Client: The target is a RelE/ParE family toxin from a type II toxin-antitoxin system of the Parcubacteria group: MYTIKIHQAVKKTLLKYPIQVRRDFEKVVEAFRQNPFTPYIKIKKLEKPLIGYRYKMHPYRIAYTVNTETKTVYIYDFFHRGRGYR

The starting minibinder is: SEEEEDEELRERANRFKDAMFEIVKDEAKAAGLSEEEIKEAFARLEKEFGEFMPELIEQMRKDDEDD

Computed backbone of the complex, before any changes:
């Protein structure tokens, strides 16, 4: 099983959204504990200089890294797609 | 506005920077590096981010537009 680390800023951001967003995020975290690469259709590998992956939790995206040697997922960003896009 | 979008992208870039420091810290501890070696690695990483920040922000902008 994977250990999940979550950046404090992500935790703070989740408190600003309706409770259902947090529930959905927690389902993704549980899925990542078992396999951070599934479902494949929702995941895209980020391009340099970014690292890791993003998961599509529409309309949000979760950015994270995976270390398969230490079995650690580090969730470092959570944002609304297009929210900062003006 | 572009100013608001730019500010949000800089905040996201700073979170990415924090993530890279955490990753480097975890890897250094797993490799048994000393506190001084970790401090040196952080100094190098900080300098690299100072040089790459505009490219990082542009890549975030491109990724945000991608489906």
């Amino acid at each position: 099983m994977y250990t999940i680390k979550i950046h404090q800023a992500v935790k703070k951001t989740l408190l600003k959204y309706p409770i259902q967003v947090r529930r959905d995020f927690e389902k993704v975290v549980e899925a990542f504990r078992q396999n951070p690469f599934t479902p494949y259709i929702k995941i895209k590998k980020l391009e340099k200089p970014l690292i890791g992956y993003r998961y599509k939790m529409h309309p949000y995206r979760i950015a994270y890294t995976v270390n398969t040697e230490t079995k650690t997922v580090y969730i470092y960003d959570f944002f609304h797609r297009g929210r900062g896009y003006r | 506005s572009e100013e608001e979008e730019d500010e949000e992208l800089r905040e996201r870039a700073n979170r990415f920077k924090d993530a890279m420091f955490e990753i480097v810290k975890d890897e250094a501890k797993a490799a048994g590096l000393s506190e001084e070696e970790i401090k040196e690695a952080f100094a190098r990483l900080e300098k690299e981010f100072g040089e790459f920040m505009p490219e990082l922000i542009e890549q975030m902008r491109k990724d945000d537009e991608d489906d």

How does it sit?

Consultant: Its first helix crosses the target's strands, with binder Arg12 and Arg15 pairing with target Asp77, and binder Phe16 nestling against Leu50, Ile51 and Tyr76. Its second helix rests on the target's Pro49–Leu50 loop, and its acidic tail meets the target's Lys44, Arg54, Arg61 and Arg81. All structures and binding effects here are model predictions, so experiments could show otherwise.

Client: Is the first trial, E5A with R12D, neutral as far as binding goes?

Consultant: No, it's predicted to be detrimental, and no reliable pose emerges. Binder Glu5 has no steady contact, but Arg12 pairs with target Asp77 and lies against Phe79. Aspartate there would face a like charge, a plausible cause, though the mutations aren't separated.

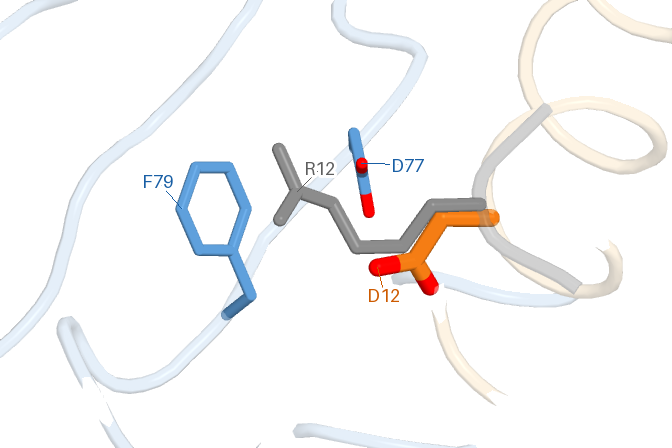
R12D near target Asp77 and Phe79, with the variant overlaid on the earlier pose, the old side chain gray, the new orange and target residues blue. Dashes in these pictures mark polar contacts in a single prediction; a bond that most other predictions lack is treated as absent in the text.

Client: Relative to the parent sequence, would E5Y be expected to raise or lower binding?

Consultant: Raise it, most likely, so it's carried forward. Unlike the glutamate, binder Tyr5 packs against target Arg83. Aromatic rings suit arginine's flat, charged end, which may outweigh the backbone hydrogen bond lost between binder Asp67 and target Arg54.

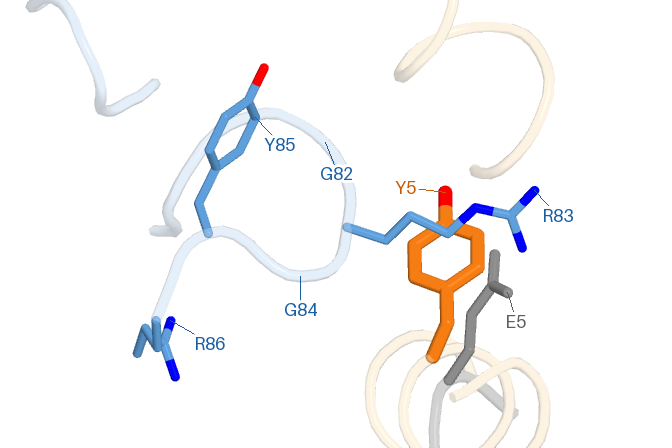
E5Y beside the target stretch from Gly82 to Arg86, including Arg83.

Client: Does R12L with F16W reduce the binder's affinity?

Consultant: Yes, the predicted drop is large, with no trustworthy pose. The pair replaces the arginine lying on target Phe79 and enlarges the ring against target Leu50, Ile51 and Tyr76. Lost charge or crowding could be responsible.

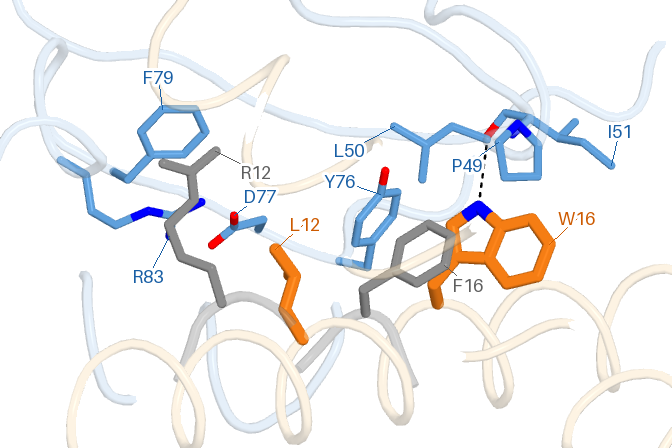
R12L and F16W with target Leu50, Ile51, Tyr76, Asp77 and Phe79.

Client: What's A30K likely to do to binding?

Consultant: Likely nothing, so the parent sequence stays. Binder Ala30 has no lasting contact, while lysine reaches target Thr70. A flexible side chain brushing a polar loop residue probably earns little.

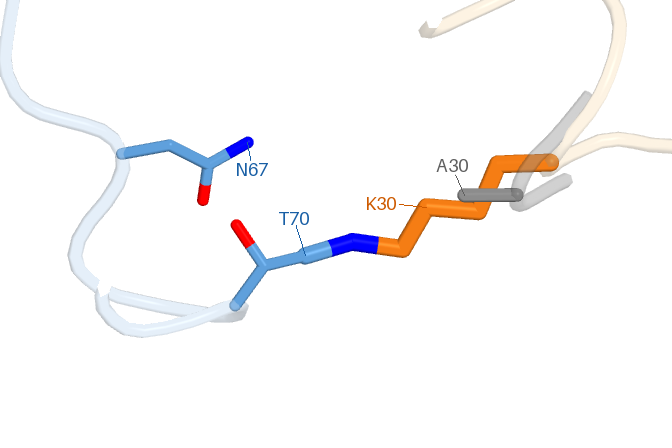
A30K near target Asn67 and Thr70.

Client: How does Q59M look for binding?

Consultant: Poor; predicted binding deteriorates. In the binder's second helix, Gln59 lies against target Glu47, Pro49 and Leu50. Methionine keeps the latter pair but loses Glu47, suggesting that a polar tip suits this partly charged loop.

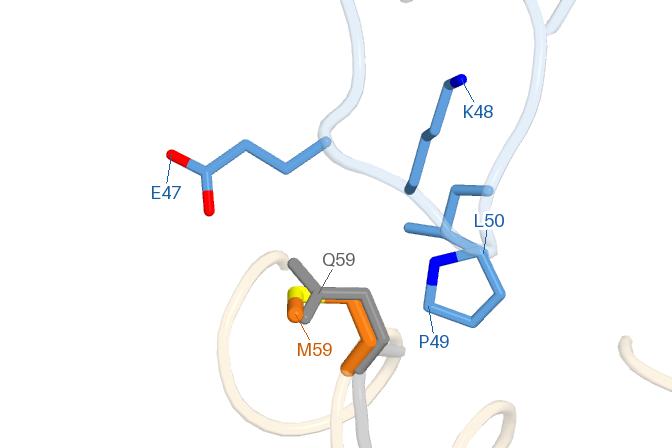
Q59M beside target Glu47, Lys48, Pro49 and Leu50.

Client: Does R15Y with Q59F make the association less stable?

Consultant: Yes, it becomes less stable in the model. Binder Tyr15 touches target His7 and Ala9 but gives up arginine's salt bridge to Asp77, although binder Arg12 gains one. Phe59 retains glutamine's contacts and adds target Lys48, while binder Asp26 loses its bridge to target Lys5. Neither mutation can be blamed alone.

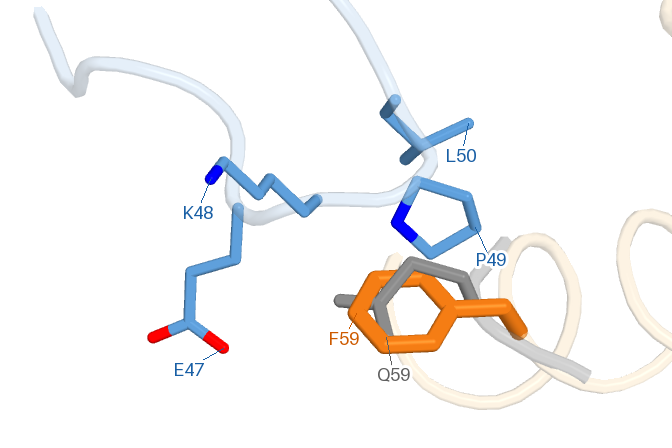
Q59F along the target loop from Glu47 to Leu50.

Client: Is Y5D with E55A a neutral change?

Consultant: No, it's expected to be detrimental. Binder Asp5 loses tyrosine's hold on target Arg83, and Ala55 hardly reaches target Pro49, where glutamate packs. Both losses may matter; opposite charge alone doesn't secure a contact with Arg83.

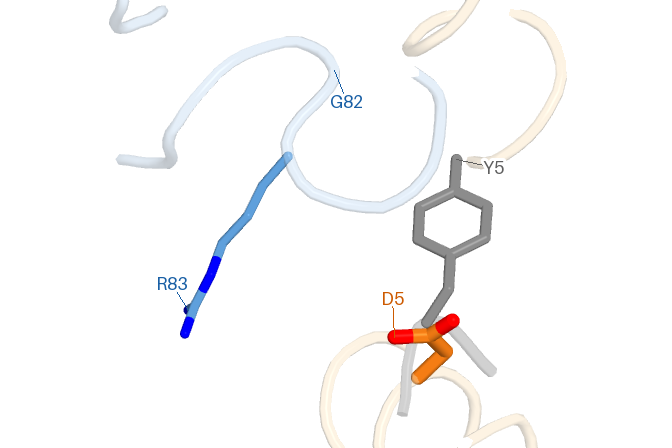
Y5D near target Gly82 and Arg83.

Client: Would D66E be expected to raise or lower binding?

Consultant: Neither; it would likely leave binding unchanged. The longer tail residue keeps its salt bridge to target Arg54, but loses Lys44 and approaches the like-charged Glu47. Gains such as binder Glu65 pairing with target Arg83 may compensate.

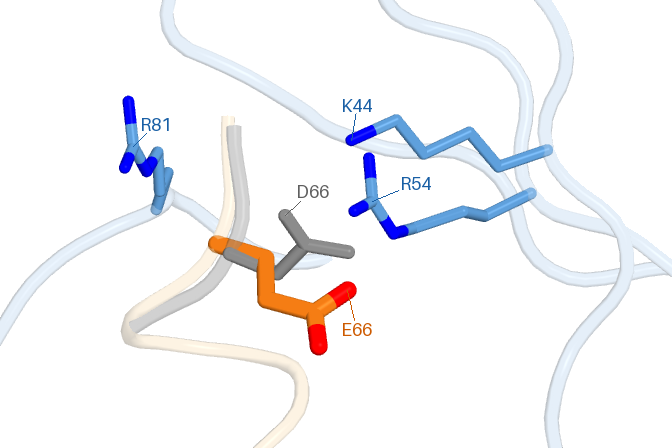
D66E among target Lys44, Arg54 and Arg81.

Client: Does F16W with Q59M reduce affinity?

Consultant: Yes, it reduces predicted affinity. Binder Trp16 hydrogen-bonds to the backbone of target Pro49 and still touches Ile51, but abandons Leu50 and Tyr76. Met59 again loses target Glu47. Since Q59M is unfavorable by itself, tryptophan's share is uncertain.

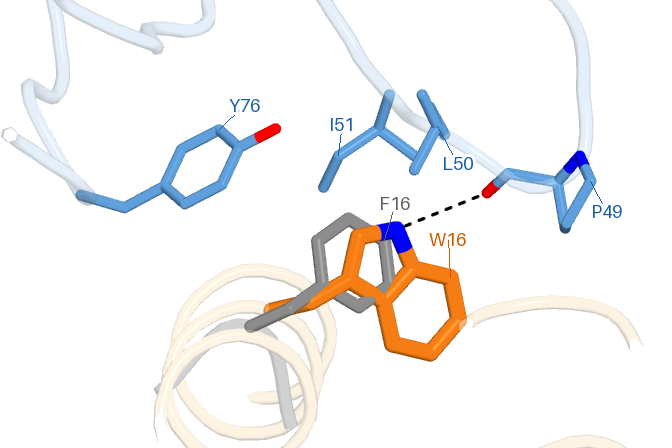
F16W with target Pro49, Leu50, Ile51 and Tyr76.

Client: What's D67Y likely to do to binding?

Consultant: Likely diminish it. The binder's last residue trades a salt bridge with target Arg81 for packing against it, and binder Asp63 loses its bridge to target Arg61. Despite contacts gained along the first helix, this basic patch seems to prefer an acid.

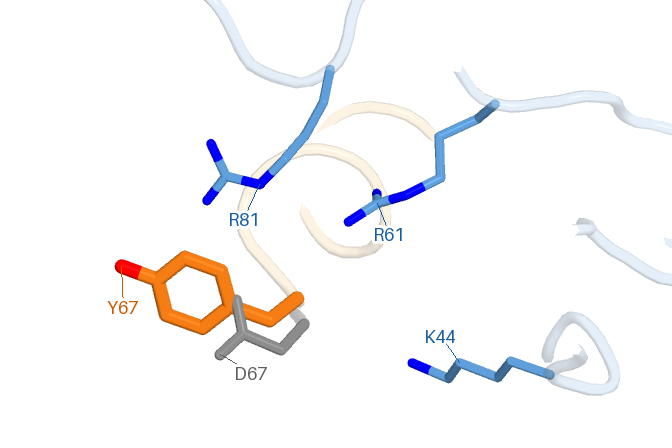
D67Y near target Lys44, Arg61 and Arg81.

Client: How does L56I look for binding?

Consultant: Promising: modelled binding improves, and it joins the parent sequence. Binder Leu56 touches target Pro49 and Leu50, whereas isoleucine touches only Pro49. The contacts don't explain the gain.

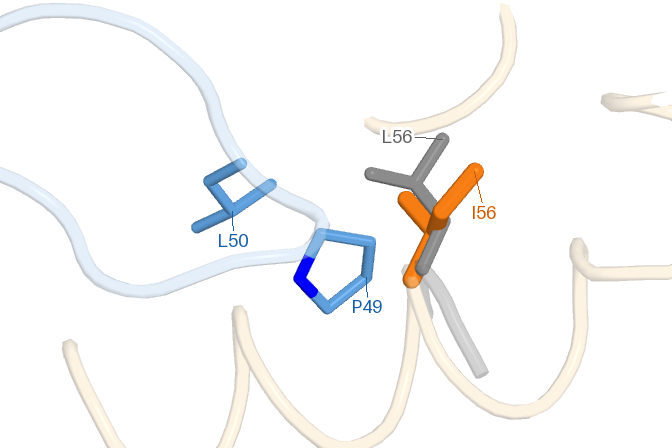
L56I beside target Pro49 and Leu50.

Client: Does M60Q make the association less stable?

Consultant: No, predicted stability is about the same, and methionine stays. Either side chain at binder position 60 rests against target Leu50, so glutamine's similar reach may be enough.

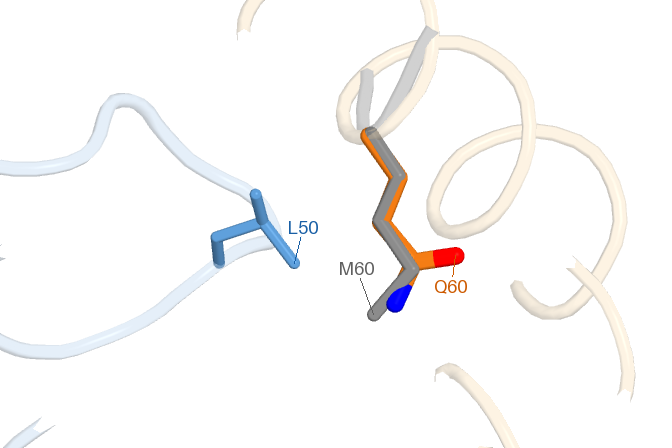
M60Q beside target Leu50.

Client: Is F16Y neutral for binding?

Consultant: No, it's predicted to be beneficial and is kept. Binder Tyr16 preserves the ring's packing against target Leu50 and Tyr76, and its contact with Ile51 becomes a hydrogen bond to the backbone. The hydroxyl plausibly adds a polar anchor with little extra bulk.

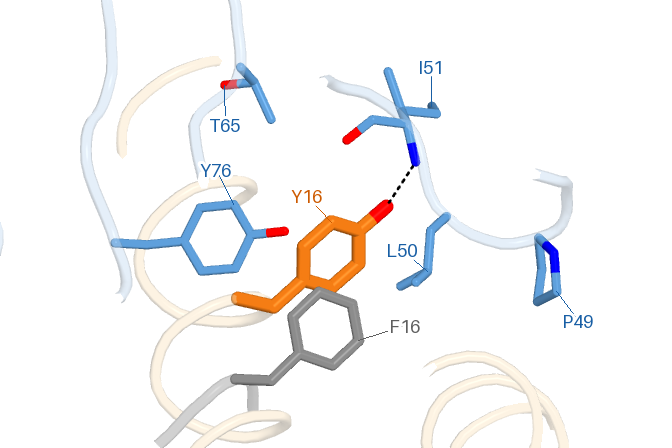
F16Y among target Pro49, Leu50, Ile51, Thr65 and Tyr76.

Client: Would M60Q with D63E be expected to raise or lower binding?

Consultant: Lower it, most likely, and by a lot. Binder Gln60 still touches target Leu50. Glu63 keeps aspartate's salt bridges to target Lys44 and Arg54, but its packing shifts from Arg54 to Leu46, and it hydrogen-bonds to the Glu47 backbone. Nothing there clearly accounts for such a drop.

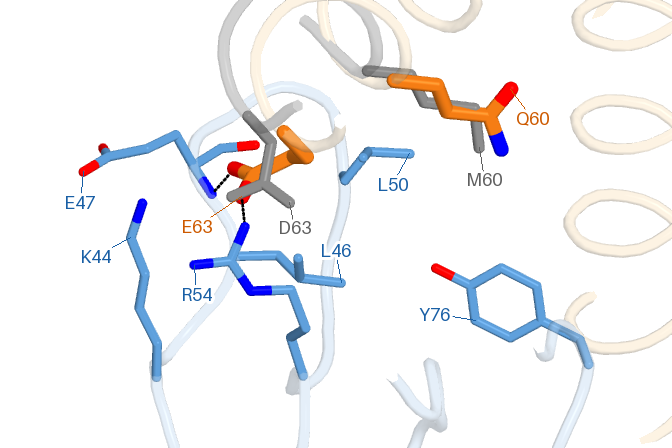
M60Q and D63E with target Lys44, Leu46, Glu47, Leu50 and Arg54.

Client: Does A31R reduce affinity?

Consultant: No, it raises computed affinity and is carried forward. Binder Ala31 has no steady partner, whereas arginine reaches target Glu69 and forms a salt bridge. That probably outweighs binder Glu27 now sitting near the same negative charge.

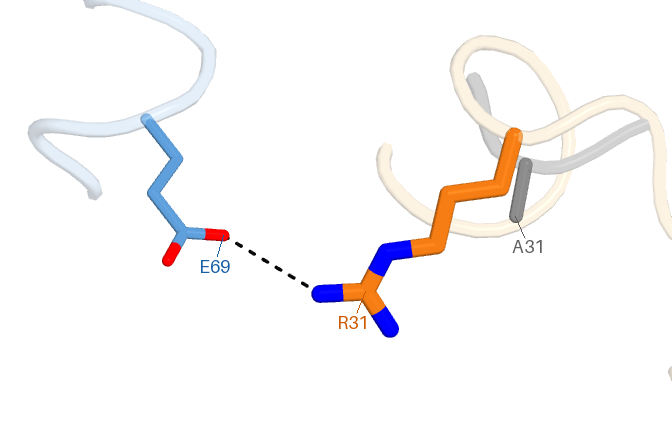
A31R with target Glu69.

Client: What are I23M and E27V together likely to do?

Consultant: Likely enhance binding, so both enter the parent sequence. Binder Met23 keeps isoleucine's contact with target Tyr74 and adds Asn67. Val27 only grazes the target, giving up glutamate's hydrogen bond to Asn67 but also its closeness to Glu69. Added packing, relieved repulsion or both could explain it.

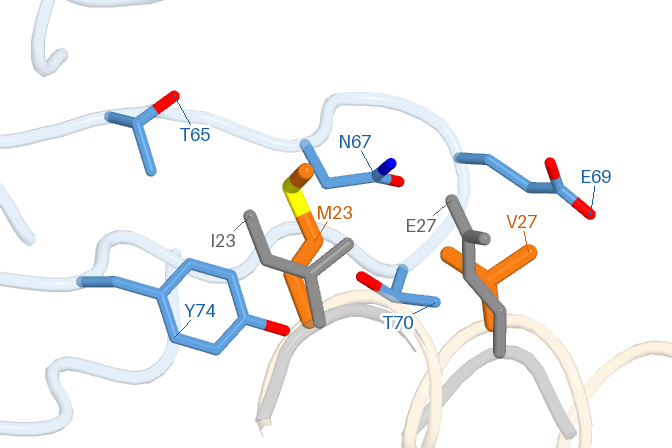
I23M and E27V near target Thr65, Asn67, Glu69, Thr70 and Tyr74.

Client: How does A19S look for binding?

Consultant: Unremarkable, with predicted binding unchanged, so alanine stays. Binder Ala19 packs against target Tyr76, while serine only skims Tyr74 and Tyr76. Either small residue seems tolerable beside these rings.

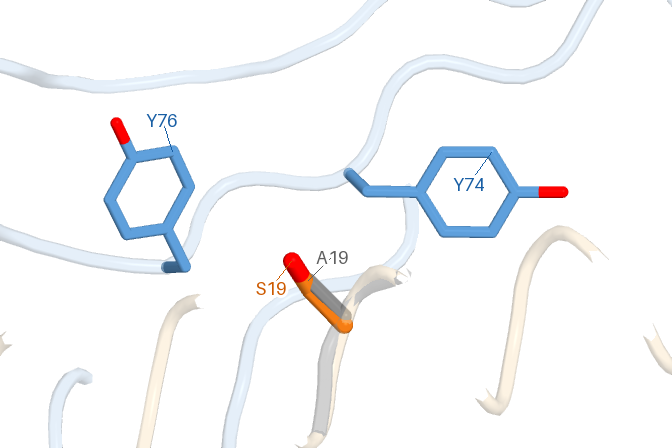
A19S beside target Tyr74 and Tyr76.

Client: Does D63E alone make the association less stable?

Consultant: No, modelled stability is about the same, and it isn't adopted. Binder Glu63 keeps the salt bridge to target Arg54, adds Lys44, Leu46 and the Glu47 backbone, and loses its hydrogen bond with Arg61. So D63E and M60Q each look neutral alone yet very harmful together, though the differing parent sequences leave the cause uncertain.

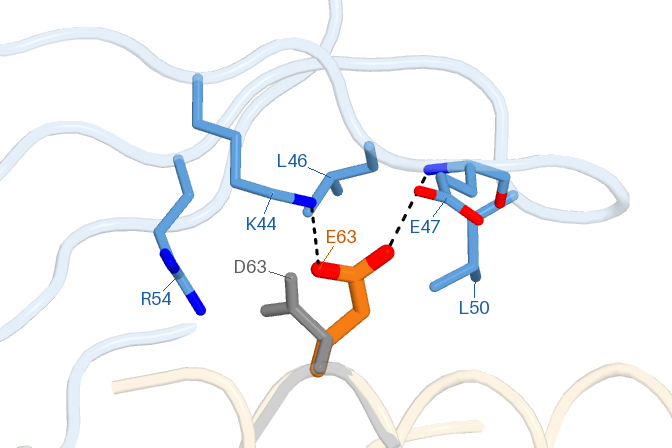
D63E among target Lys44, Leu46, Glu47, Leu50 and Arg54.

Client: Which design comes out best overall?

Consultant: The one carrying E5Y, F16Y, I23M, E27V, A31R and L56I. It is predicted to bind far better than the start, with a confidently modelled interface: SEEEYDEELRERANRYKDAMFEMVKDVAKARGLSEEEIKEAFARLEKEFGEFMPEIIEQMRKDDEDD

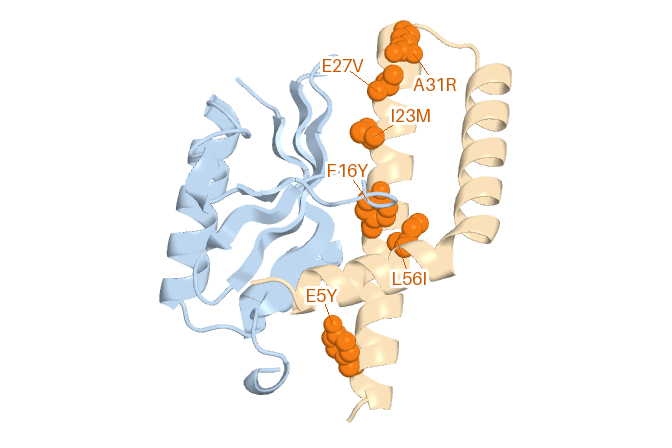
The final complex, with the target pale blue, the binder pale orange and side chains that differ from the start as orange spheres.

Client: What does this target want from a binder?

Consultant: On the binder's first helix, the predictions favor tyrosine at 16, packing against target Leu50 and Tyr76 while hydrogen-bonding to the Ile51 backbone. They also favor tyrosine at 5 against target Arg83, arginines at 12 and 15 by Asp77, and arginine at 31 for Glu69. Methionine at 23 with valine at 27 suits the surface around target Asn67 and Tyr74, and a small residue serves at 19.

Farther along the binder, they favor isoleucine at 56 against target Pro49, glutamine at 59 along the same loop, and acids at 63, 66 and 67 facing the target's basic patch.

They discourage methionine at binder position 59, tyrosine at 67, and combining M60Q with D63E. Replacing Arg12 or Arg15, or putting tryptophan at 16, also looks risky, though that evidence comes only from paired mutations.